# Designing a nanobody against a Gemella NifU-family protein

This site poses a problem of mixed chemistry: its helices and loops set leucine and isoleucine side chains among lysines, an arginine and aspartates, so a binder has to cover hydrophobic surface while accommodating nearby charges. The target is the SUF system FeS assembly protein (NifU family) from Gemella, possibly a single domain of it. All structures and binding effects here are model predictions, and experiments might disagree with them.

Target: MSFSDLKDLYKQVILDHSKHPRNYGVIEDSYKLEMLNPSCGDKITVSMCIENNIITDIKFIGTGCSISLASASMLTEELKGLSVEKANEKIKDFLNMIMGTEYDADNLEDSISLENISKLPARVKCATLAWKITEKILEENKNS

Starting nanobody: EVQLVESGGGLVQAGGSLRLSCVASGIDISNDELAWYRQPPGNERDWVATIGGDRTEYADSVKGRFTVSRDNAKNTLYLQMNSLEPEDTATYYCWDFFNDIWGQGTLVTVSS

Predicted complex (target, then binder):
Amino acid sequence: MSFSDLKDLYKQVILDHSKHPRNYGVIEDSYKLEMLNPSCGDKITVSMCIENNIITDIKFIGTGCSISLASASMLTEELKGLSVEKANEKIKDFLNMIMGTEYDADNLEDSISLENISKLPARVKCATLAWKITEKILEENKNS
Amino acid sequence: EVQLVESGGGLVQAGGSLRLSCVASGIDISNDELAWYRQPPGNERDWVATIGGDRTEYADSVKGRFTVSRDNAKNTLYLQMNSLEPEDTATYYCWDFFNDIWGQGTLVTVSS
Repeated sequence: MSFSDLKDLYKQVILDHSKHPRNYGVIEDSYKLEMLNPSCGDKITVSMCIENNIITDIKFIGTGCSISLASASMLTEELKGLSVEKANEKIKDFLNMIMGTEYDADNLEDSISLENISKLPARVKCATLAWKITEKILEENKNS
Repeated sequence: EVQLVESGGGLVQAGGSLRLSCVASGIDISNDELAWYRQPPGNERDWVATIGGDRTEYADSVKGRFTVSRDNAKNTLYLQMNSLEPEDTATYYCWDFFNDIWGQGTLVTVSS
């Protein structure tokens, strides 16, 4: 794959998730948490069902910039069906990628299209909001 | 197809001002994330400013002196640079996040 082909693919993936968000909605009677990014006004709610240490369903709803919505969409698609343990590993690699530190690229799917956010400090909070929400939900439920 | 072309660089005395332009073709900048970077001689490329949607952000070293803006009708990104210092000497680049493309750069030299 040429450099030009990779750039085109990443752009298409980001724009597609922004325009056609996956798993959009709220799950009633679930683990859910809402966070606001006060510096830019993004507001995201992530909700999920966890059964036998497996994320059986995950959805998001919110308002925000196209980067925050695309990132949340990618999150829900990548974590659905994973064990909590595997989900936490994926979240760690994603957050490391955004911060520009070492990460396992093989552990990321569509979300790797956001790797250049590490060059865009102004959008780090947008890109990470949904992932930090999910990290907190999983942390609060690791004893169950 | 997608191109960014910077202009407006040159030699300026310390304390002076310049306005850089970045003309975009092949994209509609009104829906894009765009940034200015600069590469001082012998150094790495540093982030300067970002504009996306209604939001602007600046590196601490240029806050209060530089202003990023865009003119959607001209499909052009601007960087107004005031109170220039010799440390602002660099090649200035515009960058488009979604397309991951750079302009060719425009040189700014600030003399003491």

Numbering is sequential along each chain and follows no antibody scheme. Mutations are always in the binder, and each candidate is compared with its parent, the best design so far.

## The surface around target I67 and R123

The first candidate combines E33M, R55V and N99E. In CDR1, E33 packs on target I67 and forms a salt bridge with R123. In CDR2, R55 meets target C40, C65 and D42, while N99 in CDR3 grazes K7 and K11. Predicted binding is much weaker. No reliable pose emerges, so the responsible mutation is unclear.

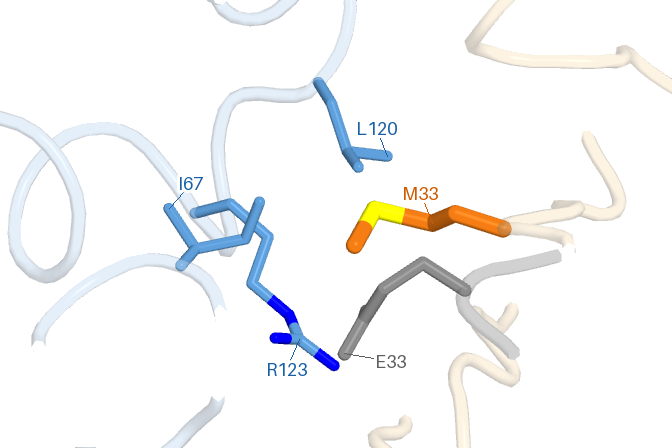
E33M near target I67, L120 and R123, with the old side chain gray, the new one orange and target residues blue. In every panel, a dashed line is a polar contact in that particular model; a bond that most other predictions lack is treated as absent in the text.

G52A, E57L and N99G alter lighter contacts: G52 brushes target R123, E57 rests on A122, and N99 skims K7 and K11. This candidate ranks lower. Its placement is uncertain, leaving no contacts to explain the drop.

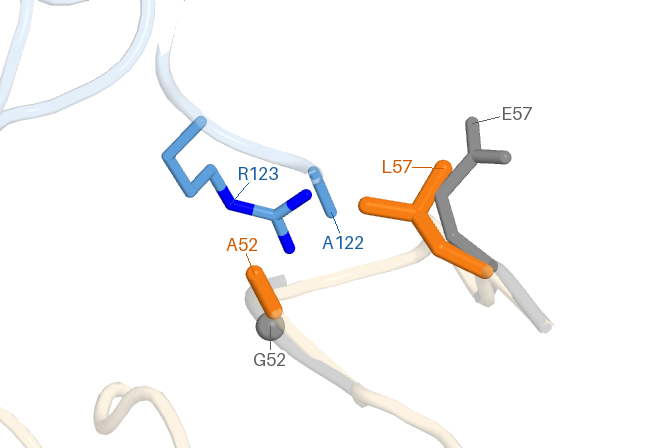
E57L and G52A overlaid on the parent's pose, beside target A122 and R123.

Next come E33F, A35Q and F97I. E33 lies against target I67 and R123, A35 just reaches L120, and F97 nestles among I14, I67, N116, I117 and L120. The result is a far poorer predicted binder, without a settled pose. Isoleucine may be unable to span the patch that the F97 ring covers.

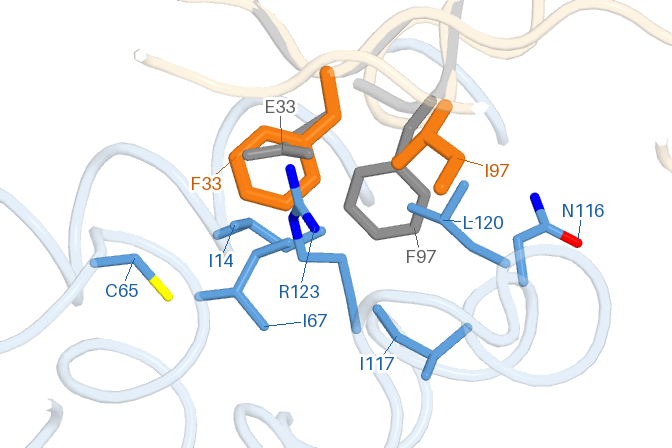
F97I and E33F overlaid on the parent's pose, near target I14, I67, L120 and R123.

E33I, G53D and F98Y change all three CDRs. E33 pairs with target R123, G53 has no lasting contact, and F98 lies on K11, I14 and L15. The modelled interaction gets much stronger, and this becomes the parent. I33 packs on target I67, and Y98 keeps the old ring's contacts. D53 takes over the R123 salt bridge, packs on C65 and hydrogen-bonds to the side chain and backbone of S66, although R55 loses its hydrogen bond to C40. The gain plausibly comes from dividing the work, with a hydrocarbon facing I67 and a carboxylate at the polar edge.

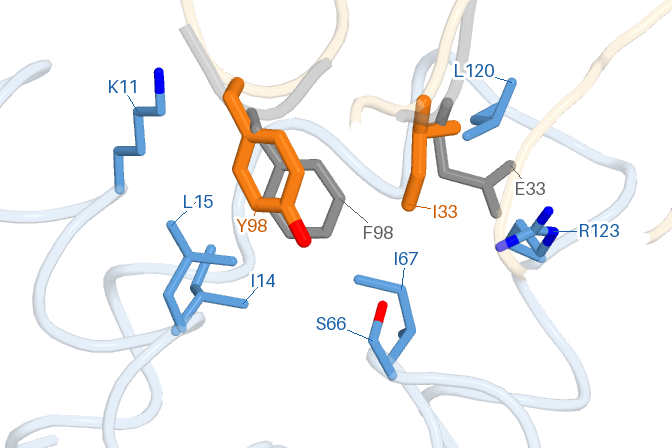
F98Y and E33I with target K11, I14, L15, I67 and R123.

## Target L120 and the helix carrying K11

T50N, on its own, replaces a CDR2 threonine that packs on target L120. The candidate ranks higher and is carried forward. N50 touches the same leucine, so the contacts do not explain the gain.

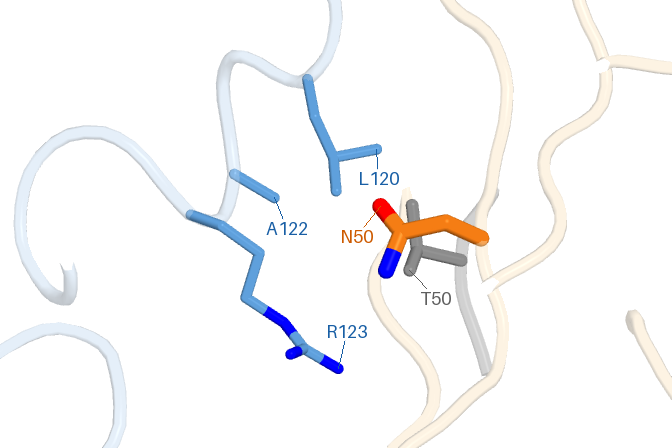
T50N beside target L120, A122 and R123.

D32E and N99R lengthen side chains that hardly reach the target: D32 is near K11, and N99 is near K7 and D8. Predicted binding is stronger, and both mutations stay. E32 forms a salt bridge with target K11, while R99 packs on K7 and pairs with D8. The added reach probably lets opposite charges meet, outweighing the closeness of R99 to the positive K11.

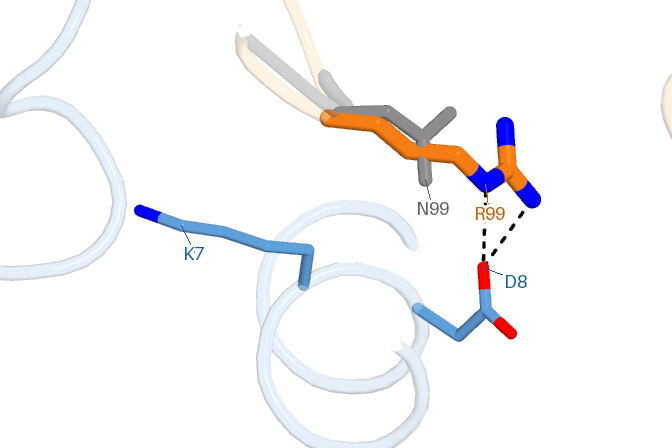
N99R with target K7 and D8.

## CDR3 and the flanking contacts

The next candidate carries G52E, F97L and Y98L. The backbone of G52 hydrogen-bonds to target R123, F97 covers the hydrophobic patch and hydrogen-bonds to N116 through its backbone, and Y98 rests on K11 and I14. It ranks far lower and has no dependable pose. Leucines may be poor substitutes for broad, flat rings, or position 52 may lack room for a side chain.

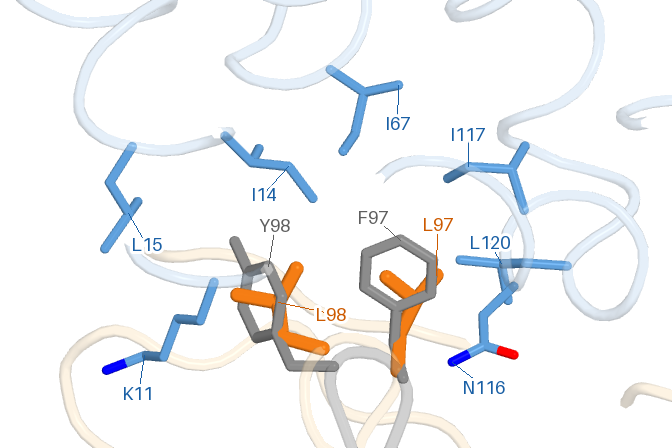
F97L and Y98L among target K11, I14, I67, I117 and L120.

I33Q, W95R and D100W affect the contact of I33 with target I67, the packing of W95 on N116, K119 and L120, and the salt bridge from D100 to K119. The modelled interaction gets much weaker, with no clear binding geometry. An arginine next to target K119 could be repelled, and glutamine is a polar partner for I67.

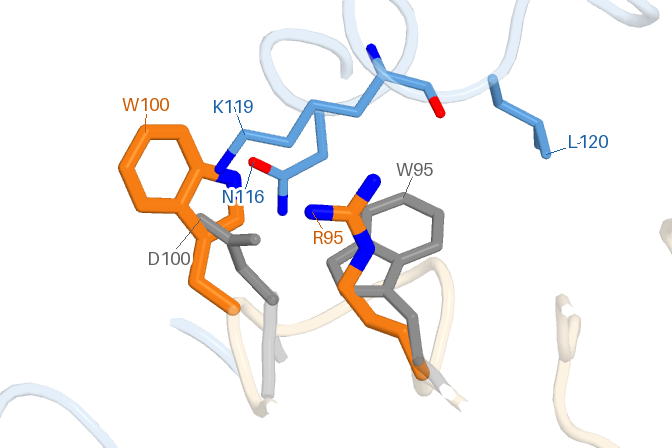
D100W and W95R overlaid on the parent's pose, by target N116, K119 and L120.

E57D shortens a CDR2 acid that packs on target A122 and pairs with R123. Predicted binding is essentially unchanged, and the parent stays. D57 keeps only the A122 contact. Around it, D53 packs on target R123 and R55 hydrogen-bonds to the A122 backbone, while the links from G52 to R123 and from R55 to D42 and C65 disappear. These exchanges seem to cancel out.

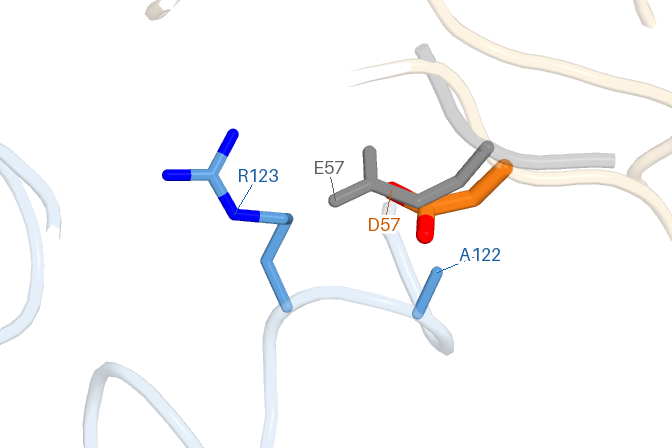
E57D next to target A122 and R123.

N50T, D53G and Y98F restore starting residues. N50 touches target L120, D53 engages C65, S66 and R123, and Y98 lies on K11 and I14. This is a much poorer predicted binder. T50 and F98 keep their partners, and G53 and D54 hydrogen-bond to target S66, but the salt bridge from position 53 is gone. That loss probably adds to the cost of undoing T50N.

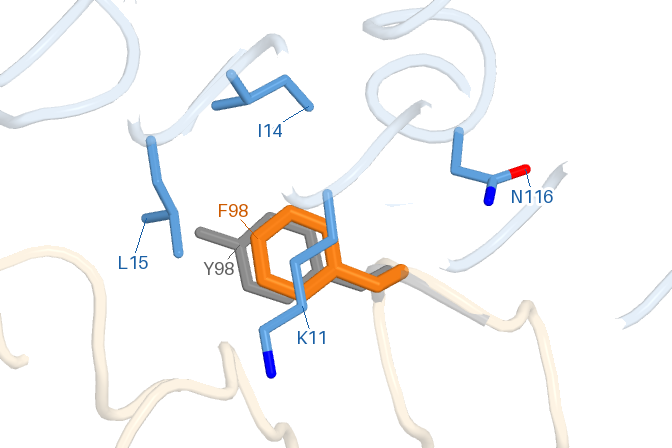
Y98F with target K11, I14, L15 and N116.

W95K and F97R put positive charges in place of the rings that share target N116 and L120. Predicted binding is far weaker, and the model cannot place the binder with confidence. Burying cations on a hydrophobic patch flanked by target K119 and R123 is likely to be costly.

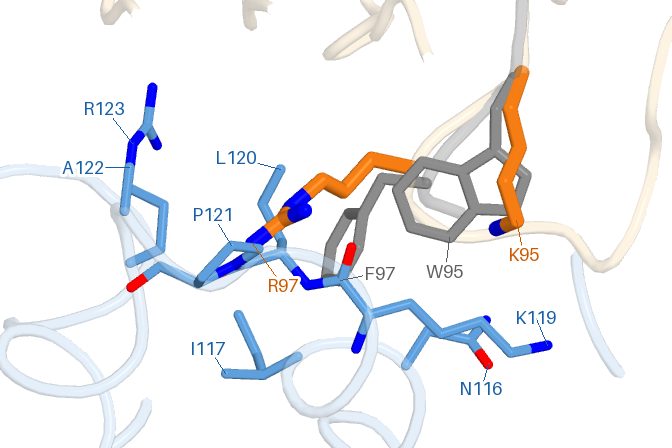
F97R and W95K overlaid on the parent's pose, near target N116, K119, L120 and R123.

N50Y, F97Y and Y98N follow. N50 contacts target L120, F97 fills the patch between I14, I67 and I117, and Y98 covers K11 and I14. The candidate ranks much lower, its pose unresolved. A hydroxyl at 97 may find no partner in that nonpolar setting, though either other mutation could be responsible.

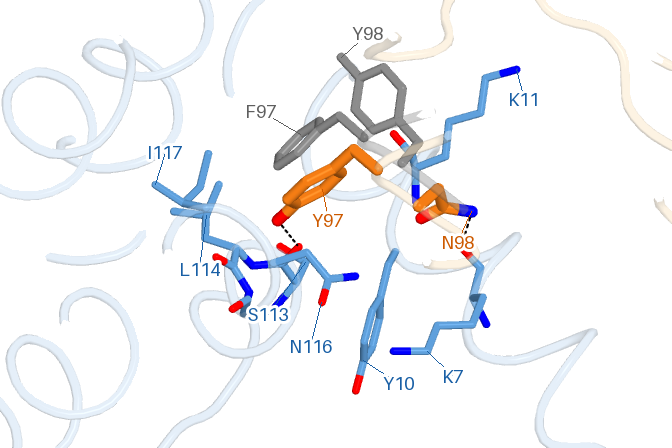
F97Y and Y98N near target K7, K11, N116 and I117.

## CDR2 and the rim of the site

G52R and E57P replace residues that both engage target R123, G52 through its backbone and E57 through a salt bridge. The modelled interaction gets far weaker and yields no trustworthy pose. Since E57D gives up both links harmlessly, likelier causes are a bulky cation near R123 or backbone strain from proline.

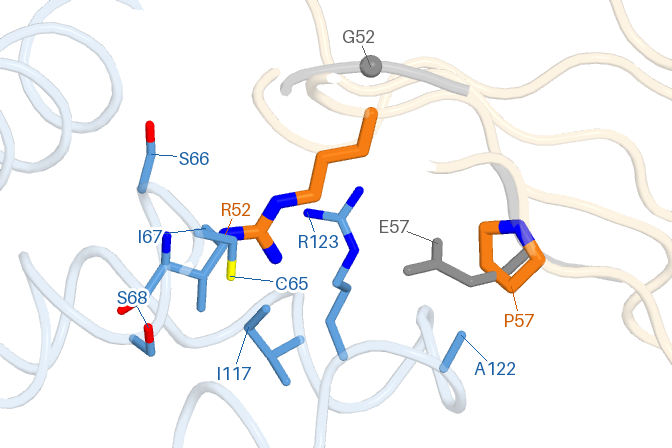
E57P and G52R overlaid on the parent's pose, near target S66, A122 and R123.

R55G, Y98E and D100G change R55, which meets target C40, D42, C65 and R123, Y98, which packs on K11 and I14, and D100, which pairs with K119. A far poorer predicted binder results, with no convincing placement. Removing so much side-chain surface probably loosens both ends of the interface.

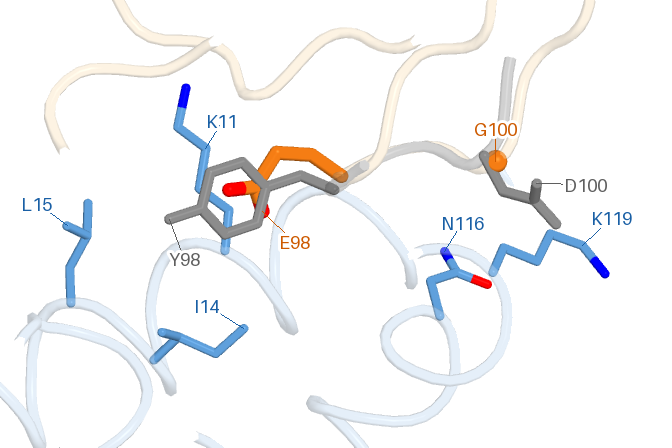
Y98E and D100G with target K11, I14, N116 and K119.

N31D, E57D and D100N are small polar swaps. The N31 backbone hydrogen-bonds to target K11, E57 pairs with R123, and D100 pairs with K119. The modelled interaction gets stronger, making this the parent. D31 keeps the backbone bond, N100 packs on target N116 and K119 without the salt bridge, and CDR2 rearranges as it does with E57D alone. Because that mutation is neutral by itself, the gain probably involves position 31 or 100, but the contacts do not show how.

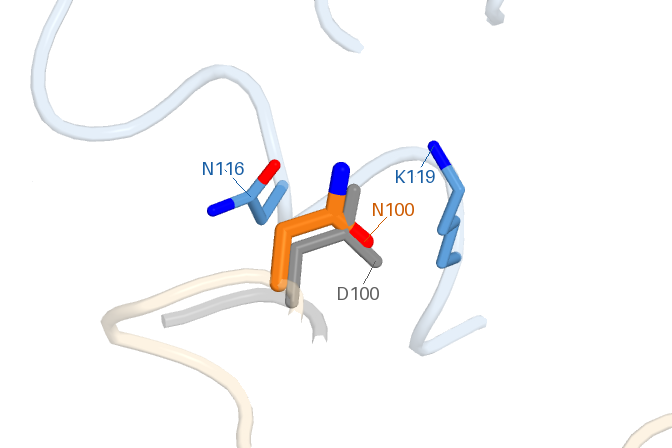
D100N beside target N116 and K119.

In the candidate with R55S, Y98F and N100H, the outgoing R55 packs on target C40 and R123 and hydrogen-bonds to the A122 backbone. Y98 sits on K11 and I14, and N100 on N116 and K119. Predicted binding is much weaker. F98 and H100 keep those contacts, but S55 only skims target R123 and D53 loses its hydrogen bonds to S66. New salt bridges from D31 to target K11 and from D57 to R123 do not compensate, which suggests that the long arginine helps seat CDR2.

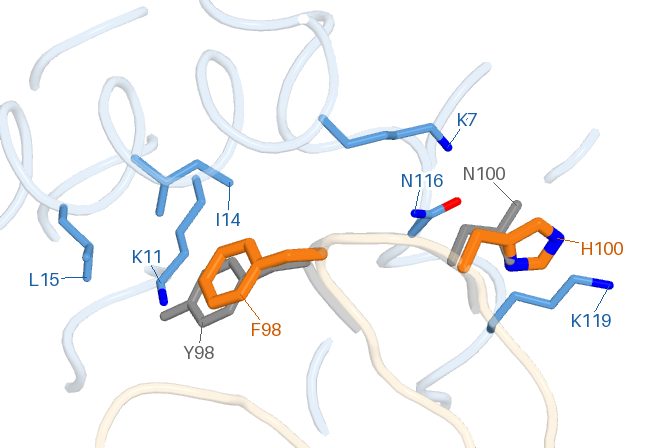
Y98F and N100H with target K11, I14, N116 and K119.

I33L, N50F and W95Y alter the packing of I33 on target I67, of N50 on L120, and of W95 on N116, K119 and L120. This candidate ranks far lower. L33 now also reaches target L120 and F50 reaches R123, but Y95 holds only K119, and F97 loses I14. The smaller ring at 95 and the added bulk at 50 may shift CDR3 off its patch.

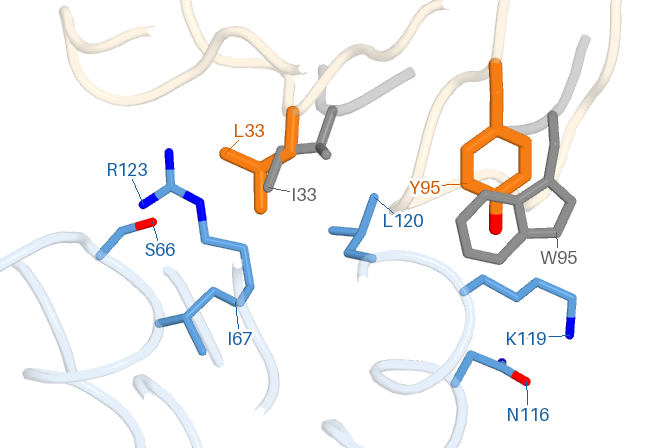
W95Y and I33L among target I67, N116, K119 and L120.

## What the site favors

The best design overall carries N31D, D32E, E33I, T50N, G53D, E57D, F98Y, N99R and D100N. It is a far better predicted binder than the starting nanobody, and its interface is modelled with confidence.

Final nanobody: EVQLVESGGGLVQAGGSLRLSCVASGIDISDEILAWYRQPPGNERDWVANIGDDRTDYADSVKGRFTVSRDNAKNTLYLQMNSLEPEDTATYYCWDFYRNIWGQGTLVTVSS

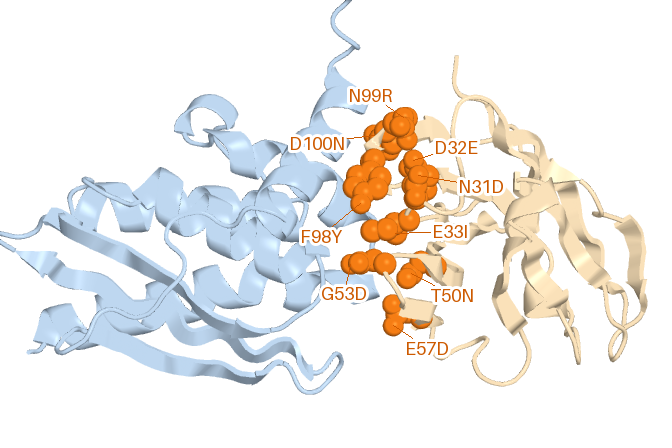
The final complex, with the target pale blue, the binder pale orange and side chains that differ from the start as orange spheres.

The predictions favor a hydrophobic center: binder W95 against target K119 and L120, F97 among I14, I67, I117 and L120, I33 on I67, and Y98 over K11 and I14. Framework Y37 and W47 support it at target K119, P121 and A122. At position 50, asparagine is preferred to threonine.

At the rim, they favor polar side chains that reach specific partners: binder D53 for target S66 and R123, E32 for K11, R99 for D8, and the long R55 toward C40 and A122. Salt bridges from positions 57 and 100 appear dispensable.

The predictions argue against charging or shrinking the CDR3 rings, adding a side chain at G52, placing an aromatic at 50 and shortening R55. These cautions all come from combined mutations, so the cost of each one alone remains uncertain.